The target is a CGGC domain-containing protein from Thermodesulfobacteriota.

Target sequence: MKKAGIIRCLNTEAMCPGTACFKMAKEGKMGFESVGSVEVIGHVTCGGCPGKQILPRAEKMIEKGAEVIVLSSCIVGKHPGGRYYPCPFLPQIKQILETHIRDKAQIIYGTH

Starting antibody Fv, numbered sequentially along each chain: VH: QVQLQQSDAELVKPGASVKISCKASGYPLTLFVVHWAKQKPEQGLEWIGYIYSYLGESKYNEKFKGKATLTADKSSSTAYMQLNSLTSEDSAVYFCKRIKHDHWGQGTTLTVSS VL: DIQMTQSPASLSVSVGETVTITCRASENIEKILAWYQQKQGKSPQLLVYAGDELADGVPSRFSGSGSGTQYSLKINSLQSEDFGSYYCQHLENLIWTFGGGTRLEIK

In silico complex, binder last:
């Protein structure tokens, strides 16, 4: 079972406890199908727009043993049963993560 | 359905000030970056600035420094824009928008007239 | 600051025609670009985000494309409800930049 760190949108923090993300991680479903069930060892926010803290927070979780870094659906934009648009900075966030951590951890875009 | 509601149209005299409000239904708008824009009749959109009250940040287009003041009230979850020293050049529709792509206010028409 | 150059400024076309509107950025904007439609007296409405992703509920005759500094909005088989103004928009470190707009009018 791989260890994972999850990064979510700060804007949802006050309204969403993240339980769907943890459920999908535990079951190895939806965004986690490629890695199966994971142990979530970290759950952090993007730190606020434009998401400049995403990279250092991902790196910190890797330092603490994360093998998988997961961007939640509140950043990626996939949300069952509703209209939910991605973070406007998602293309830049993808490029930064792929450039700096691709050799250190698997990156998953979306939780559910 | 989430929507931004702006305050009603204003008719004011030159030299006055006006304060335009922007509030979301169903979530606390002050958690988000809120942008403000100006649009004169049959003209393009012009960025005024943003307020990110959750992190204590704001920034203005240089053109609007001294003209506009962006604030927010956490208890009412309402963003505000005050425009000072009004002239006829300030007559326009003013929009608020949160940083997400899909949430604009309906616009507030300001008419500055003698 | 990034500048967005939108062209053309206006177009006169007939229902059924195909239209392409372009935005050029002064530097690579990494697909952080949205397209909006604005009808007279209304607020802008999202058509495309992330350069090429169609917003929910937007007809498939609309499409976005591009990367780097060059982006386009294409409207196939124009309908009468498509006339209005169109804007591209970019965000750089929370600085909101609009293209100059394109007015699409009935010929």
């Amino acid at each position: 079972m791989k260890k994972a760190g999850i990064i979510r949108c700060l804007n949802t923090e006050a309204m969403c406890p993240g339980t769907a993300c943890f459920k999908m991680a535990k079951e190895g479903k939806m965004g986690f199908e490629s890695v199966g069930s994971v142990e979530v060892i970290g759950h952090v926010t993007c730190g606020g727009c434009p998401g400049k803290q995403i990279l250092p927070r991902a790196e910190k979780m890797i330092e603490k043993g994360a093998e998988v870094i997961v961007l939640s659906s509140c950043i990626v934009g996939k949300h069952p049963g509703g209209r939910y648009y991605p973070c406007p900075f998602l293309p830049q966030i993808k490029q930064i993560l792929e450039t700096h951590i691709r050799d250190k951890a698997q990156i998953i875009y979306g939780t559910h | 359905q989430v929507q931004l509601q702006q305050s009603d149209a204003e008719l004011v005299k030159p030299g006055a000030s006006v304060k335009i409000s922007c509030k979301a239904s169903g979530y606390p708008l002050t958690l988000f970056v809120v942008h403000w824009a100006k649009q004169k009749p049959e003209q393009g959109l012009e960025w005024i600035g943003y307020i990110y009250s959750y992190l204590g940040e704001s920034k203005y287009n240089e053109k609007f420094k001294g003209k506009a003041t962006l604030t927010a009230d956490k208890s009412s979850s309402t963003a505000y824009m005050q425009l000072n020293s009004l002239t006829s050049e300030d007559s326009a529709v003013y929009f608020c928008k949160r940083i997400k792509h899909d949430h604009w206010g309906q616009g507030t028409t300001l008419t500055v007239s003698s | 600051d990034i500048q967005m150059t939108q062209s053309p400024a206006s177009l006169s076309v007939s229902v059924g025609e195909t239209v392409t509107i372009t935005c050029r950025a002064s530097e690579n904007i990494e697909k952080i670009l949205a397209w909006y439609q604005q009808k007279q007296g209304k607020s802008p409405q999202l058509l495309v985000y992330a350069g090429d992703e169609l917003a929910d509920g937007v007809p498939s005759r609309f499409s976005g494309s591009g990367s780097g500094t060059q982006y386009s909005l294409k409207i196939n088989s124009l309908q009468s409800e498509d006339f209005g103004s169109y804007y591209c928009q970019h965000l750089e470190n929370l600085i909101w930049t609009f293209g100059g707009g394109t007015r699409l009018e009935i010929k």

All structures and effects described here come from comparing computed predictions, not from measurement.

## Mutant 1: VH 55, VL 49 and VL 56

With VH Leu55 to Glu, VL Tyr49 to Leu and VL Asp56 to Glu, the binder is predicted to fall far short of the running best, here the starting design. No reliable binding arrangement emerges, so only the old contacts offer clues. VL Tyr49, a framework residue, lies against target Tyr85 and Pro86, and leucine may cover these rings poorly. VH Glu55 puts a charge near target Leu10. VL Asp56 hydrogen-bonds to target Tyr85 through its own backbone, which glutamate could in principle also do.

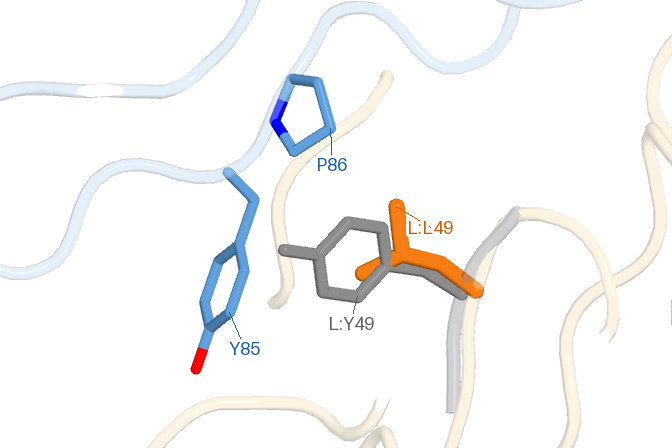
VL Tyr49 to Leu is overlaid on the earlier pose, with the old side chain gray, the new one orange, and target Tyr85 and Pro86 blue. These views use one predicted model apiece and draw its polar contacts as dashes; the description keeps to bonds found in a majority of the models.

## Mutant 2: VH 52, VL 32 and VL 93

Applied to the running best, VH Tyr52 to Asn, VL Ile32 to Val and VL Asn93 to Asp strongly disfavor predicted binding. The mutant cannot be placed with confidence. VH Tyr52 rests on target Cys49 and hydrogen-bonds to its backbone, while VL Ile32 meets target Phe89, Pro91 and Gln92. Shorter side chains may fail to reach these partners. VL Asn93 only grazes the target, and the effect of a charge there is unclear.

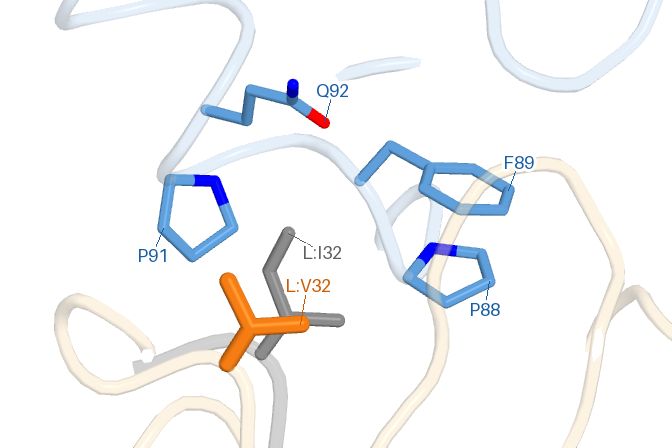
VL Ile32 to Val is overlaid on the earlier pose beside target Pro88, Phe89, Pro91 and Gln92.

## Mutant 3: VL 30 and VL 49

Adding VL Glu30 to Met and VL Tyr49 to Phe should make binding much weaker. No convincing complex forms, and the old contacts do not readily explain why. VL Glu30 only brushes target Pro91, Gln92 and Gln95, and phenylalanine keeps the ring that meets target Tyr85 and Pro86. The lost charge, the lost hydroxyl or both may matter.

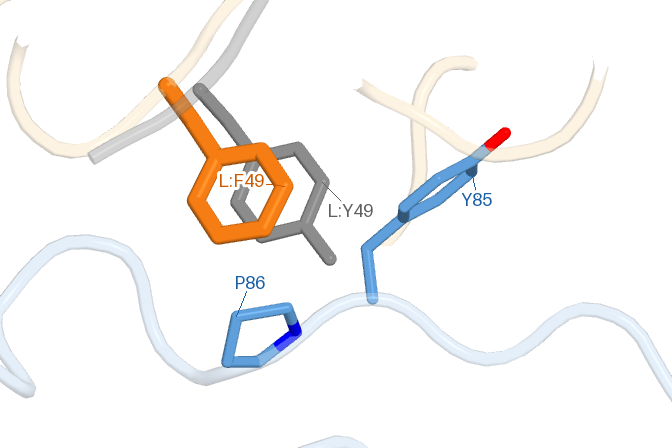
VL Tyr49 to Phe is overlaid on the earlier pose beside target Tyr85 and Pro86.

## Mutant 4: VH 32 and VH 55

Here VH Phe32 to Leu and VH Leu55 to Arg are examined. Predicted binding is greatly diminished, and the binder's position becomes uncertain. The first replacement removes a CDR-H1 ring that leans on target Asn11. The second puts a long, charged side chain at the fringe of target Leu10, Gly47 and Gly48, none of which offers an opposite charge.

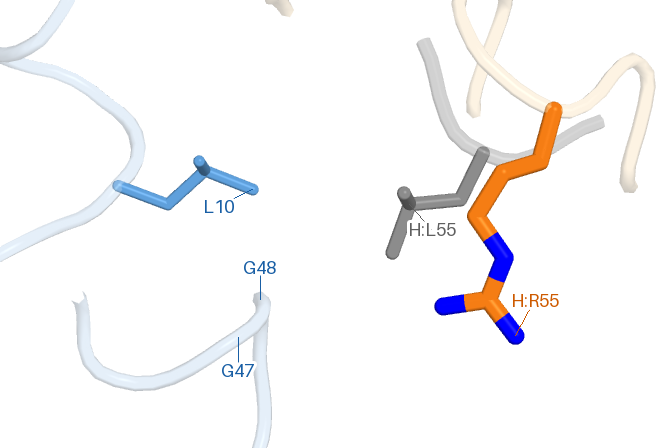
VH Leu55 to Arg is overlaid on the earlier pose near target Leu10, Gly47 and Gly48.

## Mutant 5: VH 52, VL 32 and VL 55

When introduced together, VH Tyr52 to Phe, VL Ile32 to Phe and VL Ala55 to Gly severely impair modelled binding. With no dependable pose, several explanations remain open. VH Phe52 lacks the hydroxyl that probably bonds to the backbone of target Cys49. VL Phe32 may crowd target Phe89, Pro91 and Gln92, and VL Gly55 gives up the methyl group that touches target Tyr85.

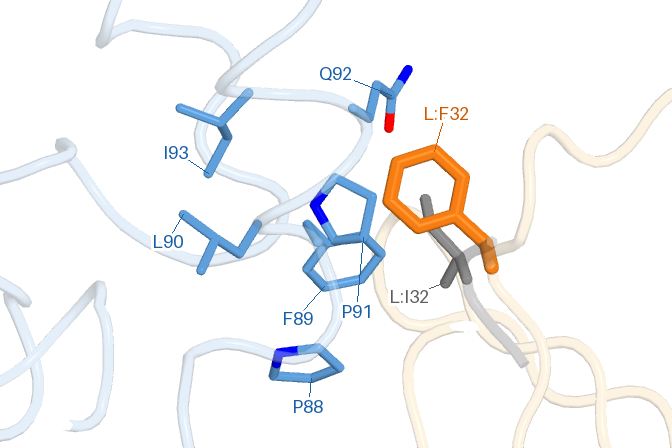
VL Ile32 to Phe is overlaid on the earlier pose against the target stretch from Pro88 to Ile93.

## Mutant 6: VH 32, VH 99 and VH 102

Once the replacements VH Phe32 to Asn, VH Ile99 to Leu and VH Asp102 to Pro are made, the predicted interaction is strengthened. VH Asn32 hydrogen-bonds to target Asn11, giving that amide a polar partner in place of a nonpolar ring. In CDR-H3, VH Leu99 keeps the contacts with target Cys49, Pro88 and Phe89 using a differently branched side chain. VH Pro102 lies against target Tyr85 as aspartate did, and its ring may suit an aromatic neighbor better. No single replacement can be credited, and all three carry forward in the new running best.

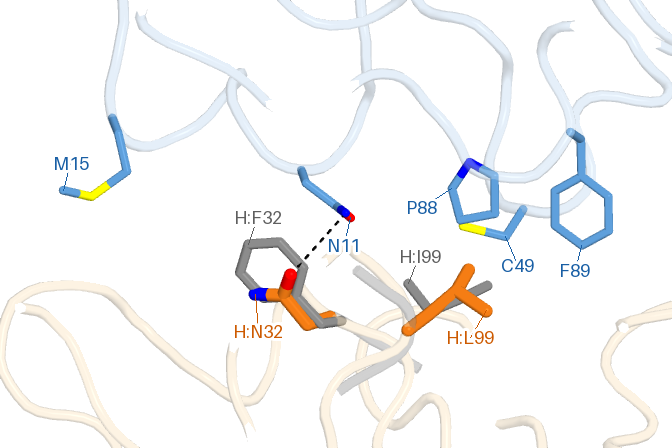
VH Ile99 to Leu and VH Phe32 to Asn are shown with target Asn11, Met15, Cys49, Pro88 and Phe89.

## Mutant 7: VL 50 and VL 91

With VL Ala50 to Gly and VL Leu91 to Phe, the binder is predicted to underperform the running best by a wide margin. Its placement is unreliable. VL Leu91, in CDR-L3, fits against target Pro88 and Phe89, where a rigid ring may be too bulky. VL Ala50 hardly reaches target Pro91, though glycine could loosen CDR-L2.

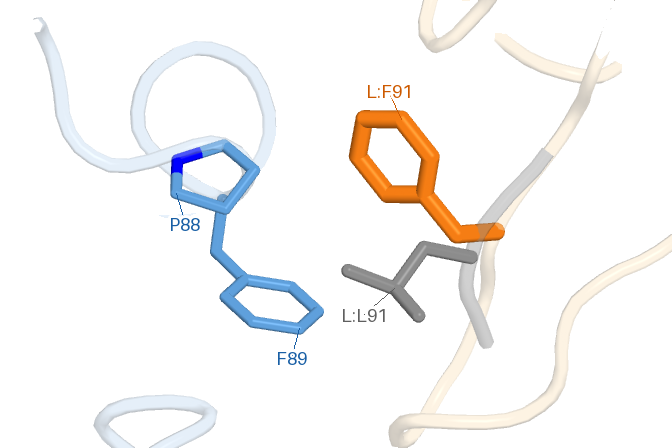
VL Leu91 to Phe is shown with target Pro88 and Phe89.

## Mutant 8: VH 32 and VH 101

Applied to the running best, VH Asn32 to Arg and VH His101 to Tyr heavily disfavor computed binding, leaving no trustworthy pose. In the running best, VH Asn32 hydrogen-bonds to target Asn11 and VH His101 contacts target Tyr85. Both replacements are larger and may not fit. Arginine can donate hydrogen bonds, but it could overshoot a partner within asparagine's reach.

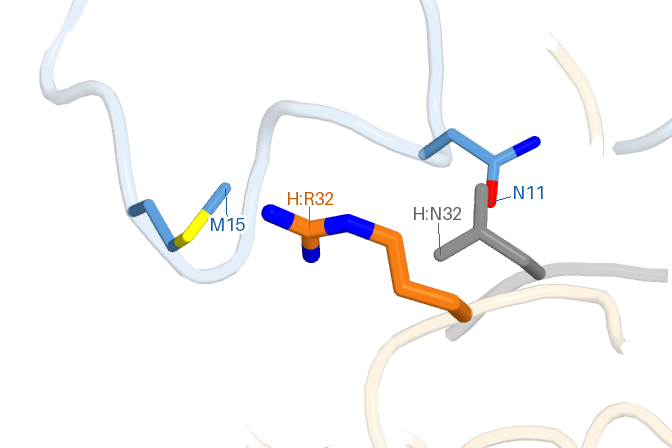
VH Asn32 to Arg is shown with target Asn11 and Met15.

## Mutant 9: VH 52, VH 100 and VH 102

Adding VH Tyr52 to Asn, VH Lys100 to Met and VH Pro102 to Asp is expected to make binding far weaker. The complex is poorly defined. VH Lys100 touches target Cys9 and hydrogen-bonds to the backbone of target Cys74, and methionine has no amino group to offer. The mutant also removes the VH Tyr52 ring from target Gly48 and Cys49, and restores a charge beside target Tyr85.

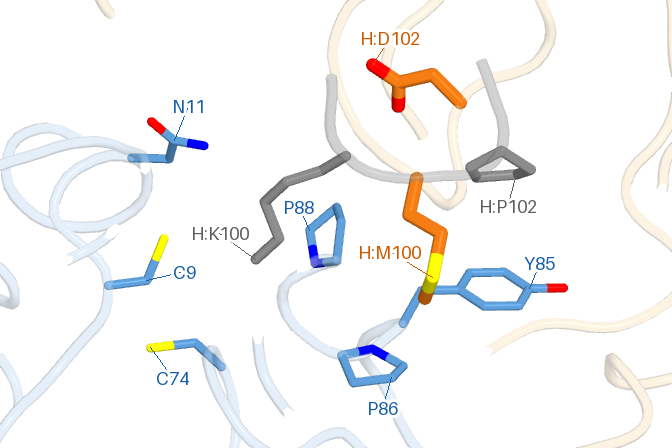
VH Lys100 to Met and VH Pro102 to Asp are overlaid on the earlier pose among target residues including Cys9, Cys74 and Tyr85.

## Mutant 10: VH 54, VH 55 and VL 94

Here VH Tyr54 to Asp, VH Leu55 to Lys and VL Leu94 to Phe are examined. Modelled binding drops sharply, and no credible arrangement is found. Both VH positions contact target Leu10 in the running best, and charged groups probably suit that nonpolar side chain poorly. VL Leu94 sits against target Cys49 and Phe89, where phenylalanine may lack room.

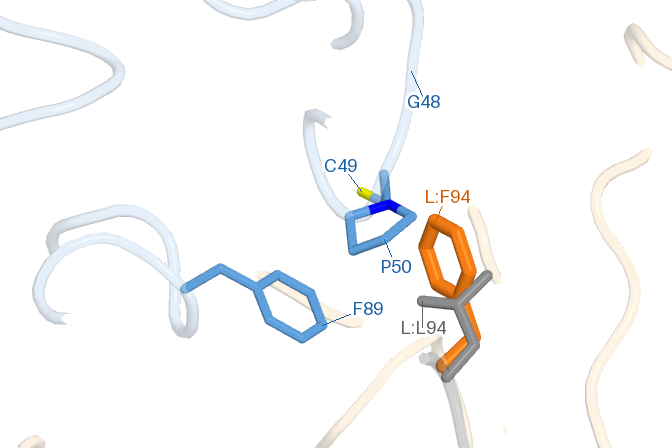
VL Leu94 to Phe is overlaid on the earlier pose beside target Gly48, Cys49, Pro50 and Phe89.

## Mutant 11: VH 99, VL 49 and VL 91

When introduced into this binder, VH Leu99 to Ile, VL Tyr49 to Phe and VL Leu91 to Ile greatly impair predicted binding. The pose is again in doubt. Both leucines meet target Pro88 and Phe89, so branching closer to the backbone may disturb the fit. However, the starting design accommodates VH Ile99, which casts more suspicion on the VL replacements. VL Phe49 also appears in mutant 3, though neither mutant isolates it.

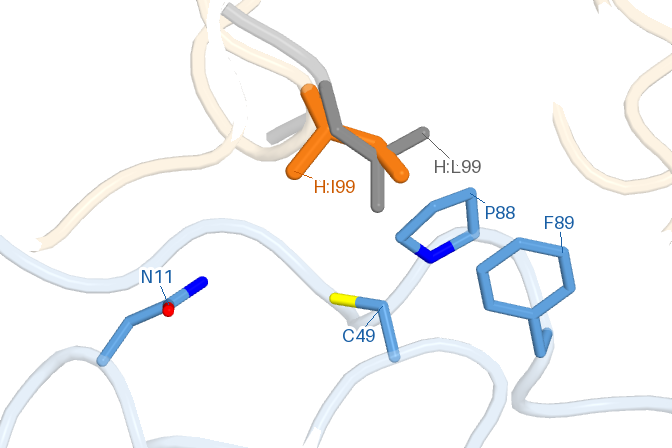
VH Leu99 to Ile is shown with target Asn11, Cys49, Pro88 and Phe89.

## Mutant 12: VH 55 and VL 49

Once the replacements VH Leu55 to Met and VL Tyr49 to Asp are made, the computed interaction is badly undermined, and the binder docks differently. VH Met55 contacts target Cys49 and Phe89, whereas leucine met target Leu10. VL Asp49 touches target His79 and Gly81 and hydrogen-bonds to the latter's backbone. Losing the aromatic contact with target Tyr85 and Pro86 may drive this shift, and the new contacts apparently do not compensate.

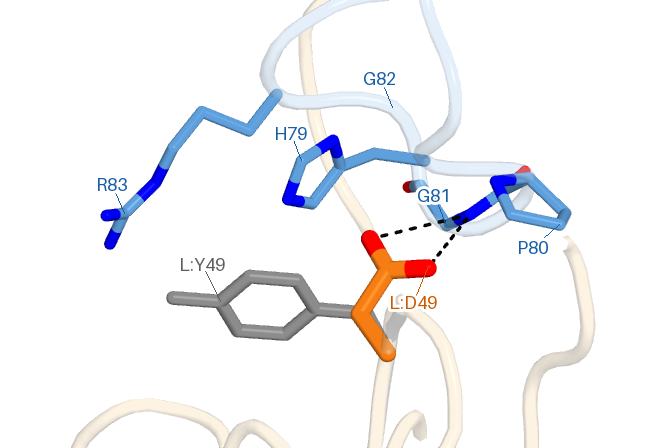
VL Tyr49 to Asp is shown beside target His79 through Arg83, with the old binder overlaid on the new pose.

## Mutant 13: VH 54 and VL 31

With VH Tyr54 to Leu and VL Lys31 to Ile, the binder is predicted to outperform the running best. VH Leu54 keeps the contact with target Leu10, and VL Ile31 keeps that with target Pro91. Each nonpolar target residue now faces a purely aliphatic side chain, plausibly a better match. Elsewhere, VH Tyr52 gains contact with target Asn11, and VH Lys100 gains a hydrogen bond to the backbone of target Tyr85. The two replacements, whose effects cannot be separated, both join the running best.

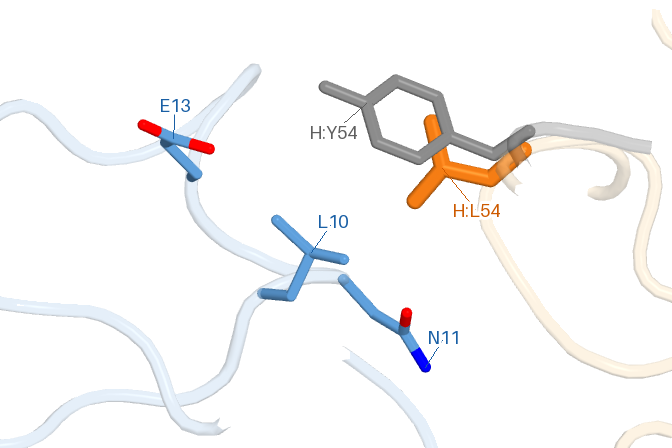
VH Tyr54 to Leu is shown with target Leu10, Asn11 and Glu13.

## Mutant 14: VH 31 and VL 93

Applied to the running best, VH Leu31 to Tyr and VL Asn93 to Gly strongly disfavor modelled binding. No clear docking position results. VH Leu31 nestles against Ala14 and Met15 on a target helix, where tyrosine may be too large. VL Asn93 only skims target Pro50, Lys52 and Phe89, but it might help hold CDR-L3 in shape, which would also fit mutant 2.

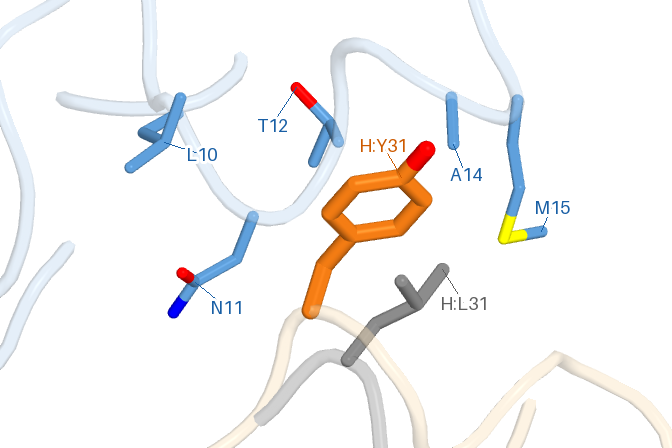
VH Leu31 to Tyr is overlaid on the earlier pose near target Leu10, Asn11, Thr12, Ala14 and Met15.

## Mutant 15: VL 49 and VL 91

Adding VL Tyr49 to Trp and VL Leu91 to Tyr is expected to make binding much weaker. VL Trp49 keeps target Pro86 and reaches Pro88 and Pro91, but leaves Tyr85. VL Tyr91 retains target Pro88 and Phe89 and adds a hydrogen bond to the Pro88 backbone. Meanwhile, VL Ala50 gains contact with target Pro91 as VL Ile32 loses it, and VH Lys100 and VH His101 both lose their hold on target Tyr85. The larger rings seem to buy local contacts at too great a cost around that tyrosine.

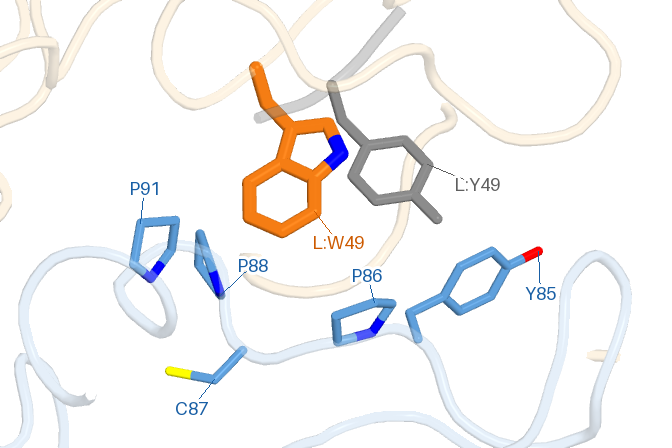
VL Tyr49 to Trp is shown with target Tyr85, Pro86, Cys87, Pro88 and Pro91.

## What the target wants

The best design overall is mutant 13, which carries VH Asn32, Leu54, Leu99 and Pro102 together with VL Ile31. It is predicted to bind far better than the starting design, with moderate confidence in the modelled interface.

Final sequence: VH: QVQLQQSDAELVKPGASVKISCKASGYPLTLNVVHWAKQKPEQGLEWIGYIYSLLGESKYNEKFKGKATLTADKSSSTAYMQLNSLTSEDSAVYFCKRLKHPHWGQGTTLTVSS VL: DIQMTQSPASLSVSVGETVTITCRASENIEIILAWYQQKQGKSPQLLVYAGDELADGVPSRFSGSGSGTQYSLKINSLQSEDFGSYYCQHLENLIWTFGGGTRLEIK

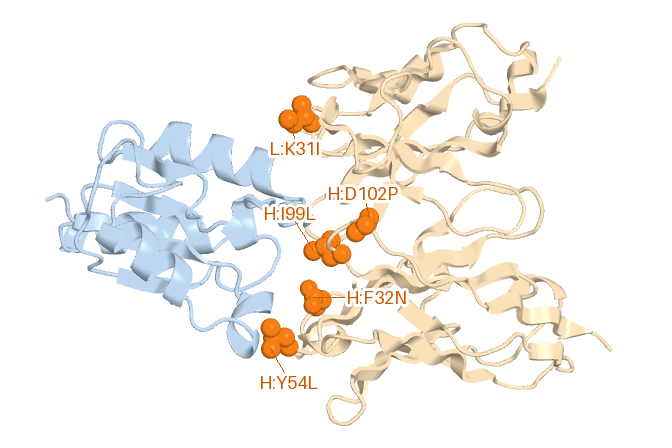
The final complex is shown with the target pale blue, the binder pale orange, and side chains that differ from the start as orange spheres.

The predictions favor mostly aliphatic side chains over the target's nonpolar surface. VH Val33, VH Leu99, VL Leu91 and VL Leu94 share the patch formed by target Cys49, Pro88 and Phe89, while VL Ile31 and VL Ile32 cover target Pro91. VH Leu54 meets target Leu10, and VH Tyr27, Pro28 and Leu31 gather around target Met15.

They also favor keeping target Tyr85 surrounded by VH His101 and Pro102 and by VL Leu46, Tyr49 and Ala55, with a hydrogen bond from the VL Asp56 backbone. Polar side chains appear useful where they have specific partners: VH Tyr52 bonds to target Asn11 and the Cys49 backbone, and VH Lys100 to the backbones of target Cys74 and Tyr85. The role of VH Asn32 is less certain, since its bond to target Asn11 is not among the final contacts.

The predictions disfavor mutants that replace VH Tyr52 or VL Tyr49, place charges near target Leu10, or put aromatic rings at VH 31 or VL 32, 91 or 94. Each of these replacements is tested only alongside others, so they are warnings and not firm rules for single positions.